# A nanobody on the surface of FliW

The nanobody covers a patch of strands and loops on flagellar assembly factor FliW from Micrococcales, where hydrophobic side chains lie among charged ones. All structures and binding outcomes here are computed, and none is measured.

Target sequence: MSTLVFEQPMPGLDPHTVYELDAVDGADGVFSLRPSDAPDVRLFVLEAAVYAPEYAPEVERASAEVGLGPGDSPRLLVVATPGESGTSVNLAAPVVVNESEGRAVQAILEGWDLRAPLP

Starting nanobody: EVKLVESGGGLVQPGGSLRLSCAASGGTLRLYLTGWYRQTPGKQRDLVADIMKFLGADYGDSVKGRFTISRDNTKNTVYLQMNSLKPEDTAVYYCARPKDEEGGVYRREDFYWGQGTQVTVSS

In silico complex, binder last:
Amino acid sequence: MSTLVFEQPMPGLDPHTVYELDAVDGADGVFSLRPSDAPDVRLFVLEAAVYAPEYAPEVERASAEVGLGPGDSPRLLVVATPGESGTSVNLAAPVVVNESEGRAVQAILEGWDLRAPLP
Amino acid sequence: EVKLVESGGGLVQPGGSLRLSCAASGGTLRLYLTGWYRQTPGKQRDLVADIMKFLGADYGDSVKGRFTISRDNTKNTVYLQMNSLKPEDTAVYYCARPKDEEGGVYRREDFYWGQGTQVTVSS
Repeated sequence: MSTLVFEQPMPGLDPHTVYELDAVDGADGVFSLRPSDAPDVRLFVLEAAVYAPEYAPEVERASAEVGLGPGDSPRLLVVATPGESGTSVNLAAPVVVNESEGRAVQAILEGWDLRAPLP
Repeated sequence: EVKLVESGGGLVQPGGSLRLSCAASGGTLRLYLTGWYRQTPGKQRDLVADIMKFLGADYGDSVKGRFTISRDNTKNTVYLQMNSLKPEDTAVYYCARPKDEEGGVYRREDFYWGQGTQVTVSS
């Protein structure tokens, strides 16, 4: 559906920087994220505006890194992890996206939950 | 220790239908991303469809609208309904489930795989 180019590889996903972002059928705000050069690898990410509307992290450095200026709002995607008691999301490492340019970076934040339960 | 067994493959004419089943023992499919992959000789296994435990299903572009993945948690079984079959759908079809989750990253080398079931679509 769309291509995201990461400014640097996400932690643990060296050397991949070019990803395909595809909507999951029947699930608004859920996407698969796959490196263009490694079809064997995949993540699932959730639109934070849909699934965590109160999530407002300080991501000014990451936003600037992907070409967003002051007053621009980044698109935030969070990695989903299924588990025995339900799905959790990583609020400590959002994917910060400049949607108009398809540029992305994964920010590393202090004080946010690595495995927050979905509301 | 999880064992996946595919069934339902066979020979079918173009335009026909088949339903594949993947039954699991030694572990549940309920909480895991479970899917179908297919392989032709000399090529890598391609995603056909998978199903997320609480959301929906994802499909490869070439099968979208023709194939439907579903799950019956009471039978620990995942199905692939294949309609409007074409010769290019001829392949060995494999069922797969991750061994565990690792920070939300799914790597096919870390999946349990079934033995495969042959689907042949020929005129």

Numbering is sequential along each chain and follows no antibody scheme. Every change is in the binder, and each step is compared with the current lead, the best design so far.

At the start, binder L33 in CDR1, M52 in CDR2 and Y106 in CDR3 gather around target F44. Binder D50 and D58 form salt bridges with target R42, while CDR3 also reaches target G12, D40 and T81.

## Backbone hydrogen bonds in CDR2 and CDR3

Step 1. What does A57→L do in CDR2?

Prediction: Computed binding is about the same, and the start remains the current lead. Leucine keeps alanine's backbone hydrogen bond to the backbone of target D25, and its extra carbons find no steady partner.

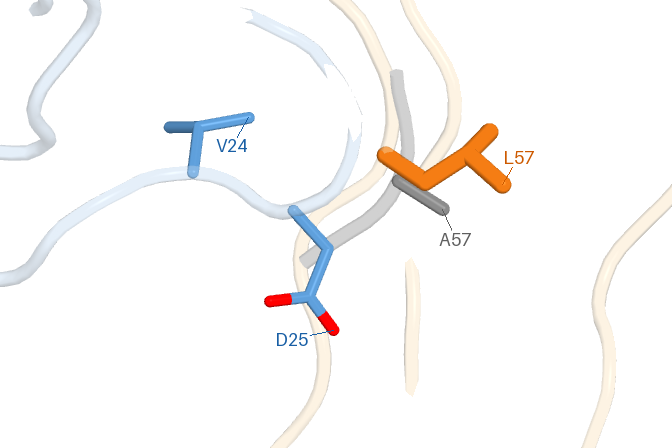
A57→L near target V24 and D25, with the old side chain gray, the new one orange and target residues blue. Each close-up shows one of several predicted models, with close polar atoms joined by dashes; the text follows the consensus of the predictions, so the two can differ.

Step 2. How does G104→P in CDR3 fare?

Prediction: It ranks about level and is not kept. Glycine's backbone hydrogen bond to target T81 gives way to proline resting against target V79. Binder F54 also gains contact with target G86, and binder D58 with target V24, so gains and losses may cancel.

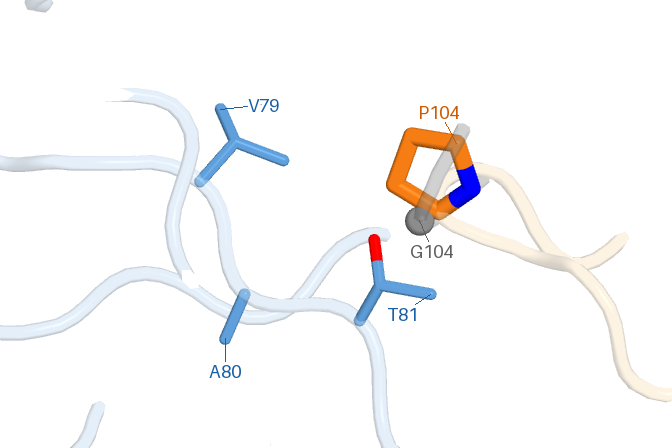
G104→P beside target V79, A80 and T81.

Step 3. What follows from R107→W, further along CDR3?

Prediction: Predicted affinity decreases sharply, so arginine stays. It donates a hydrogen bond to the backbone of target G12. The tryptophan variant cannot be placed reliably on FliW, leaving its contacts unknown, but a rigid ring may be unable to reproduce arginine's reach.

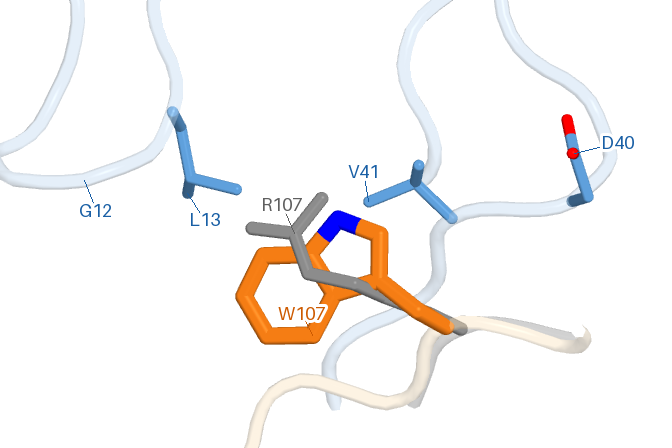
R107→W with target G12, L13, D40 and V41.

## Along CDR2

Step 4. Does K53→N alter the ranking?

Prediction: The ranking hardly moves, and lysine stays. Neither residue holds a steady contact with FliW. Binder Y106 loses its packing against target R42, and binder R108 its hydrogen bond to the backbone of target P39, at no evident cost.

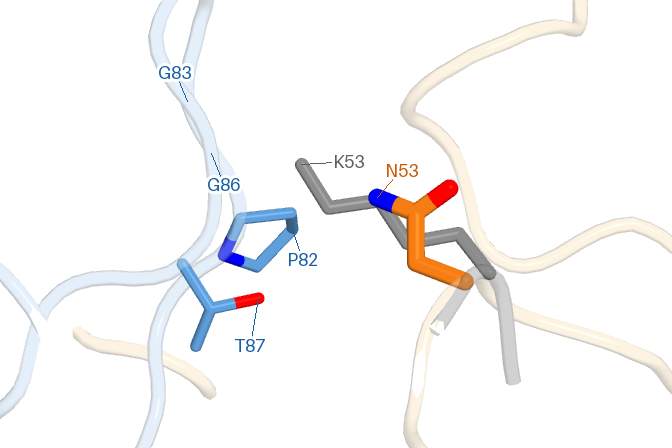
K53→N near target P82, G83, G86 and T87.

Step 5. What is the effect of D58→T?

Prediction: Predicted affinity is essentially unchanged, and the change is set aside. The salt bridge to target R42 disappears, and threonine only grazes target V24, R42 and F44. The bridge seems dispensable, perhaps because binder D50 also pairs with that arginine.

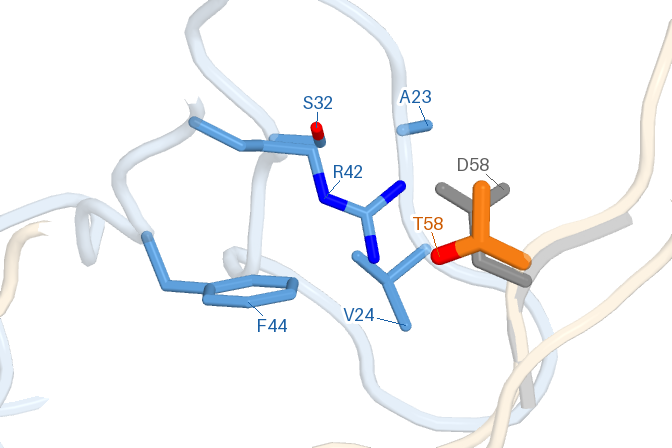
D58→T among target A23, V24, S32, R42 and F44.

Step 6. How does A57→T compare with the current lead?

Prediction: It ranks about the same, so alanine remains. The backbone hydrogen bond to target D25 is replaced by faint contact with target V24 and D25. Together with step 1, this suggests a tolerant position whose hydrogen bond contributes little.

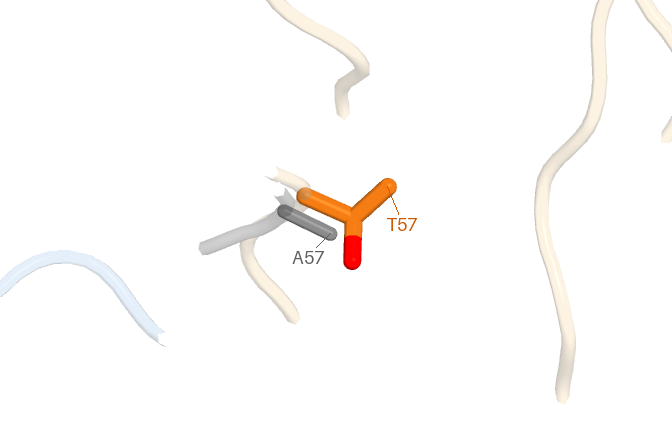
A57→T, with no target residue close enough to be drawn.

## Around target F44

Step 7. What happens with L33→W in CDR1?

Prediction: Computed binding goes down, and leucine is retained. Leucine lies against target F44, a natural pairing of nonpolar side chains. The tryptophan variant has no dependable modelled position, so crowding by the larger ring is only a possible explanation.

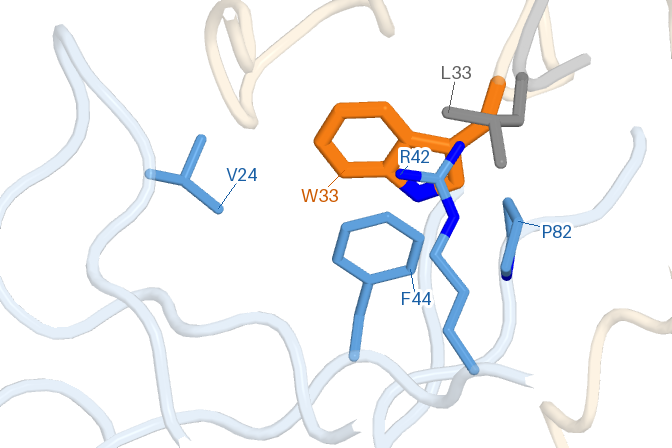
L33→W with target V24, R42, F44 and P82.

Step 8. Where does Y106→G in CDR3 rank?

Prediction: It ranks far lower and is dropped. Tyrosine fits against target R42, F44 and P82 while its backbone bonds to that of target R42. The glycine variant yields no trustworthy complex. Removing the ring probably both empties a packed space and loosens the loop.

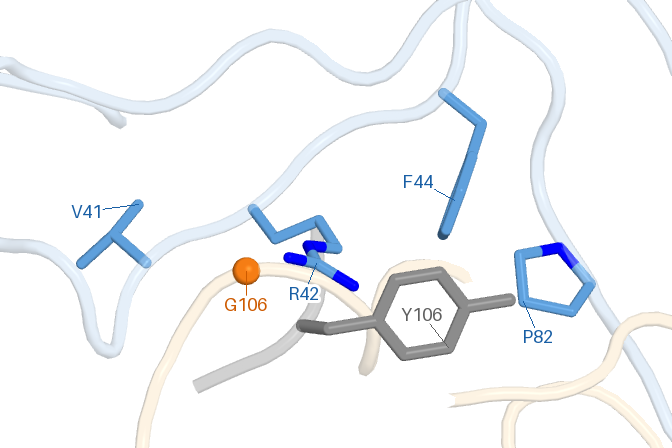
Y106→G beside target V41, R42, F44 and P82.

## Along CDR3

Step 9. What does G104→A do?

Prediction: It is predicted to boost binding and becomes the current lead. Glycine's hydrogen bond to target T81 goes, and alanine only brushes target R42, L43, V79, A80 and T81. The backbone of binder E102 gains a hydrogen bond to target R115. Alanine may steady a useful loop shape that the more restrictive proline does not favor.

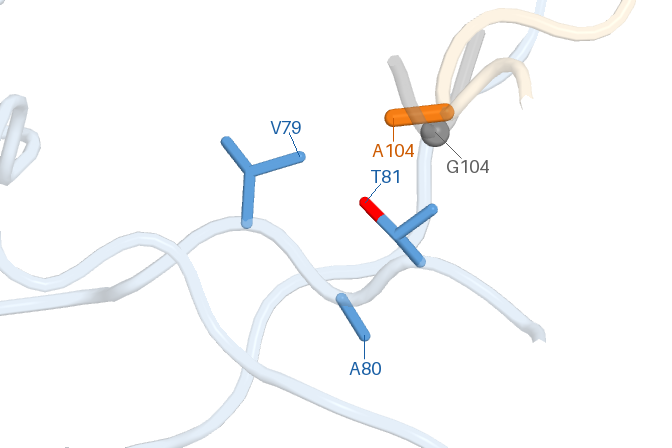
G104→A next to target V79, A80 and T81.

Step 10. With binder A104 in place, how does R108→L fare?

Prediction: Computed binding holds about steady, and arginine stays. Leucine loses the salt bridge with target D40 but preserves the packing and backbone hydrogen bond there, while binder Y37 gains a hydrogen bond to target R42. The charge appears optional, or its loss is compensated.

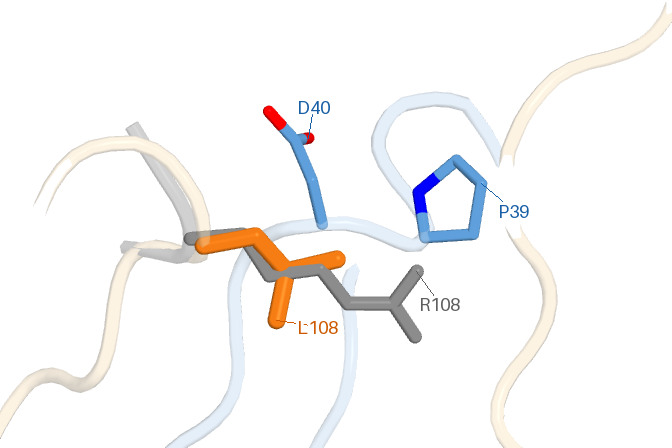
R108→L beside target P39 and D40.

Step 11. What comes of R107→H?

Prediction: Computed binding goes down steeply, and the change is rejected. As with tryptophan, no reliable arrangement emerges. Histidine is shorter than arginine and mostly neutral, which supports the inference that reaching the backbone of target G12 takes a long, positively charged donor.

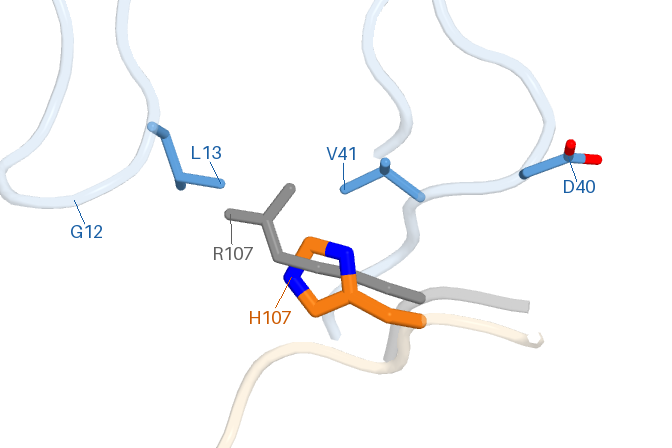
R107→H with target G12, L13, D40 and V41.

## Near target T81 and F44

Step 12. How does G103→I in CDR3 affect the design?

Prediction: Predicted affinity increases, and I103 joins A104 in the current lead. Glycine skims target T81 and P82, and isoleucine adds only a light touch on target A80. Binder E102 now meets target G83 and forms a salt bridge with target R115, although binder E101 approaches the like-charged target E84. The benefit may come from repositioning the loop.

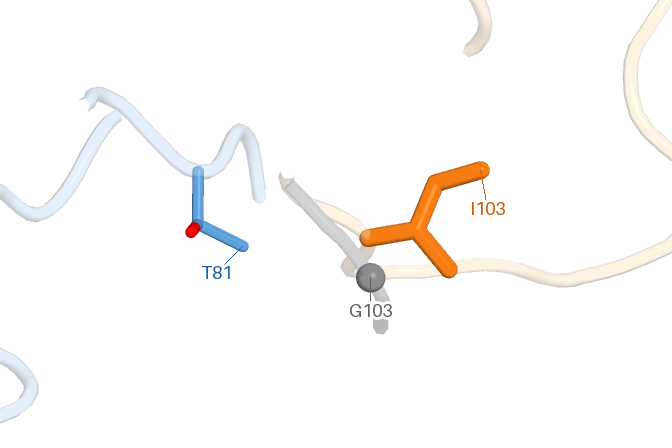
G103→I beside target T81.

Step 13. What about I103→L at the same position?

Prediction: The variant ranks lower, so isoleucine stays. Both isomers make glancing contact with target A80, T81 and P82, so the contacts do not explain the difference. Isoleucine's branch close to the backbone may help shape the loop.

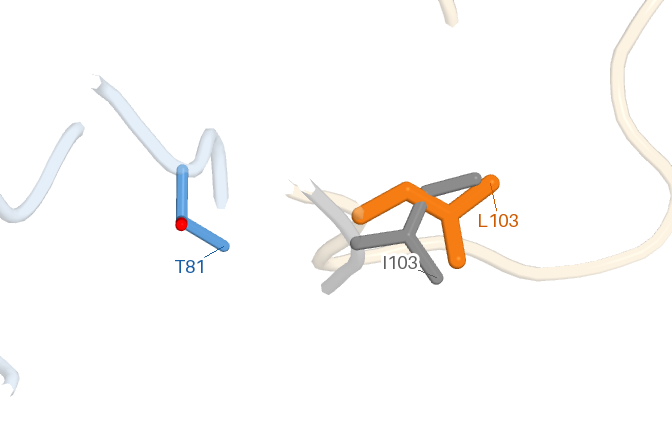
I103→L beside target T81.

Step 14. What does L33→P do in CDR1?

Prediction: It is predicted to diminish binding and is not adopted. Proline still meets target F44, and binder Y106 gains packing against target P82, so no lost contact accounts for the result. Proline may strain the local backbone.

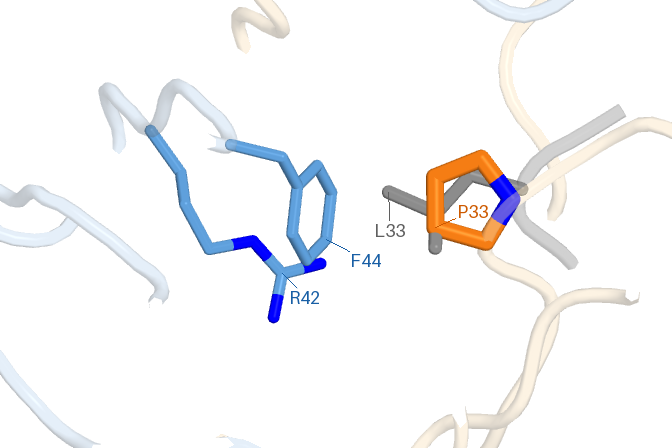
L33→P near target R42 and F44.

Step 15. How does I103→N in CDR3 compare?

Prediction: Predicted affinity decreases, and isoleucine is kept. Asparagine grazes target T81 and P82 but no longer A80, while binder Y106 gains packing against target P82. These shifts explain little, though asparagine, like glycine and leucine, lacks isoleucine's branch at the beta carbon.

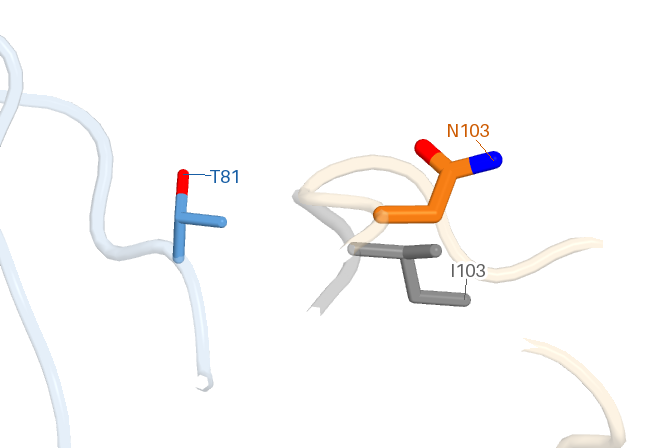
I103→N beside target T81.

## Target V30 and the stretch from P82 to T87

Step 16. What is the effect of L55→I in CDR2?

Prediction: Computed binding goes up, and I55 enters the current lead. Leucine by now rests on target F44, as does isoleucine. Neighboring binder F54 gains packing against target V30, L46 and T87, while binder A57 loses its backbone bond to target D25. The new shape plausibly helps seat the adjacent ring.

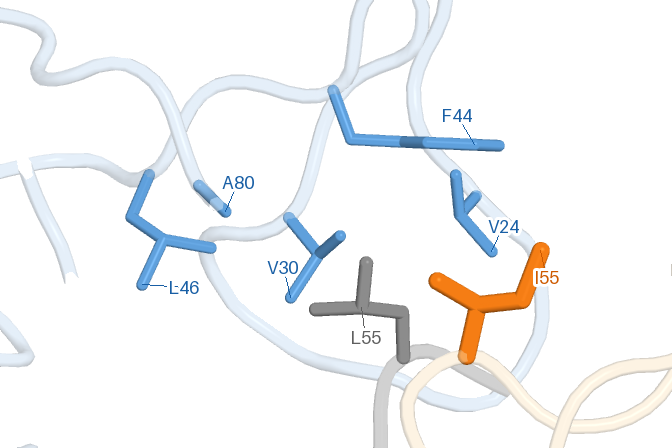
L55→I among target V24, V30, F44, L46 and A80.

Step 17. Where does F54→D rank?

Prediction: It ranks lower, and phenylalanine stays. The ring contacts target V30, L46, P82 and T87. Aspartate holds on to target T87 alone, packing there and hydrogen bonding to its side chain and backbone. These polar bonds apparently cannot replace the broader hydrophobic coverage.

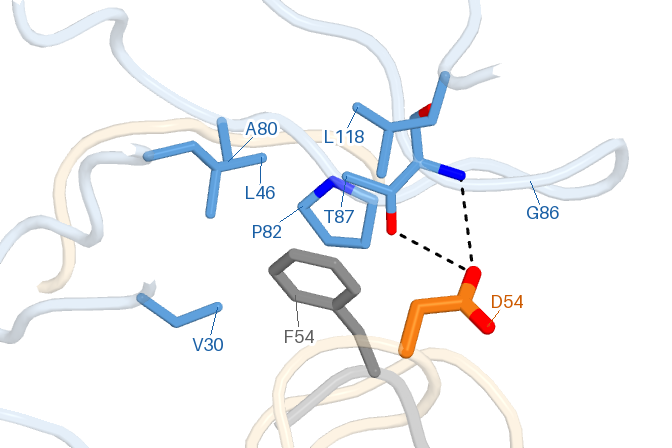
F54→D with target V30, L46, P82, T87 and L118.

Step 18. What follows from E101→L in CDR3?

Prediction: Predicted affinity increases, and the change is kept. Glutamate sits close to the negative charge of target E84, whereas leucine just brushes target P82. Binder Y32 now lies against target P82 and G83 and bonds to the backbone of target E84. Binder L31 loses contact with target E84, and binder E102 its salt bridge with target R115. Relief of repulsion and the new tyrosine contacts probably outweigh those losses.

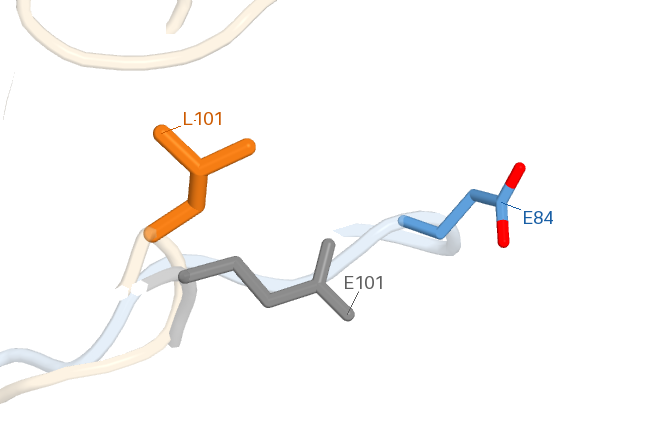
E101→L beside target E84.

## The whole interface

The best design overall carries L55→I + E101→L + G103→I + G104→A. It ranks far higher than the start, and its interface is modelled with confidence.

Final nanobody: EVKLVESGGGLVQPGGSLRLSCAASGGTLRLYLTGWYRQTPGKQRDLVADIMKFIGADYGDSVKGRFTISRDNTKNTVYLQMNSLKPEDTAVYYCARPKDLEIAVYRREDFYWGQGTQVTVSS

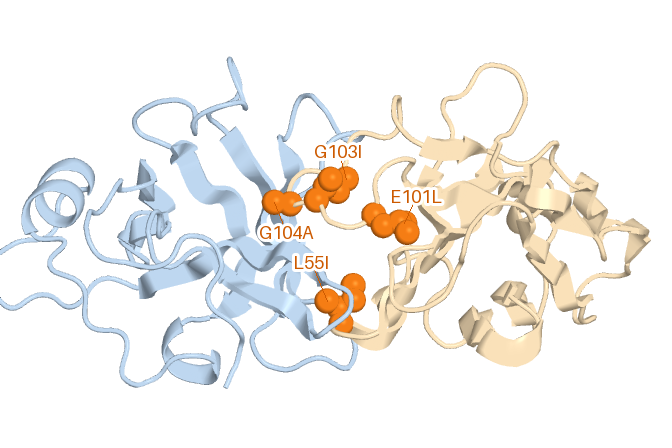
The final complex, with the target pale blue, the binder pale orange and the side chains that differ from the start as orange spheres.

The predictions favor a nonpolar cluster around target F44, built from binder L33, M52, I55 and Y106, with the ring of binder F54 spreading across target V30, L46, Y51, T87 and L118. They strongly favor keeping binder Y106, and also binder R107 for its reach to the backbone of target G12. Salt bridges join binder D50 to target R42 and binder K64 to target D25, though no step tests them.

In CDR3, the preferred binder residues are an uncharged leucine at 101, isoleucine at 103 and alanine at 104. They touch FliW only lightly and may act through loop shape and reduced repulsion. Binder positions 53, 57, 58 and 108 tolerate the changes tried.

On the binder, the predictions argue against tryptophan or histidine at 107, glycine at 106, tryptophan or proline at 33, aspartate at 54, leucine or asparagine at 103, and a negative charge at 101 facing target E84.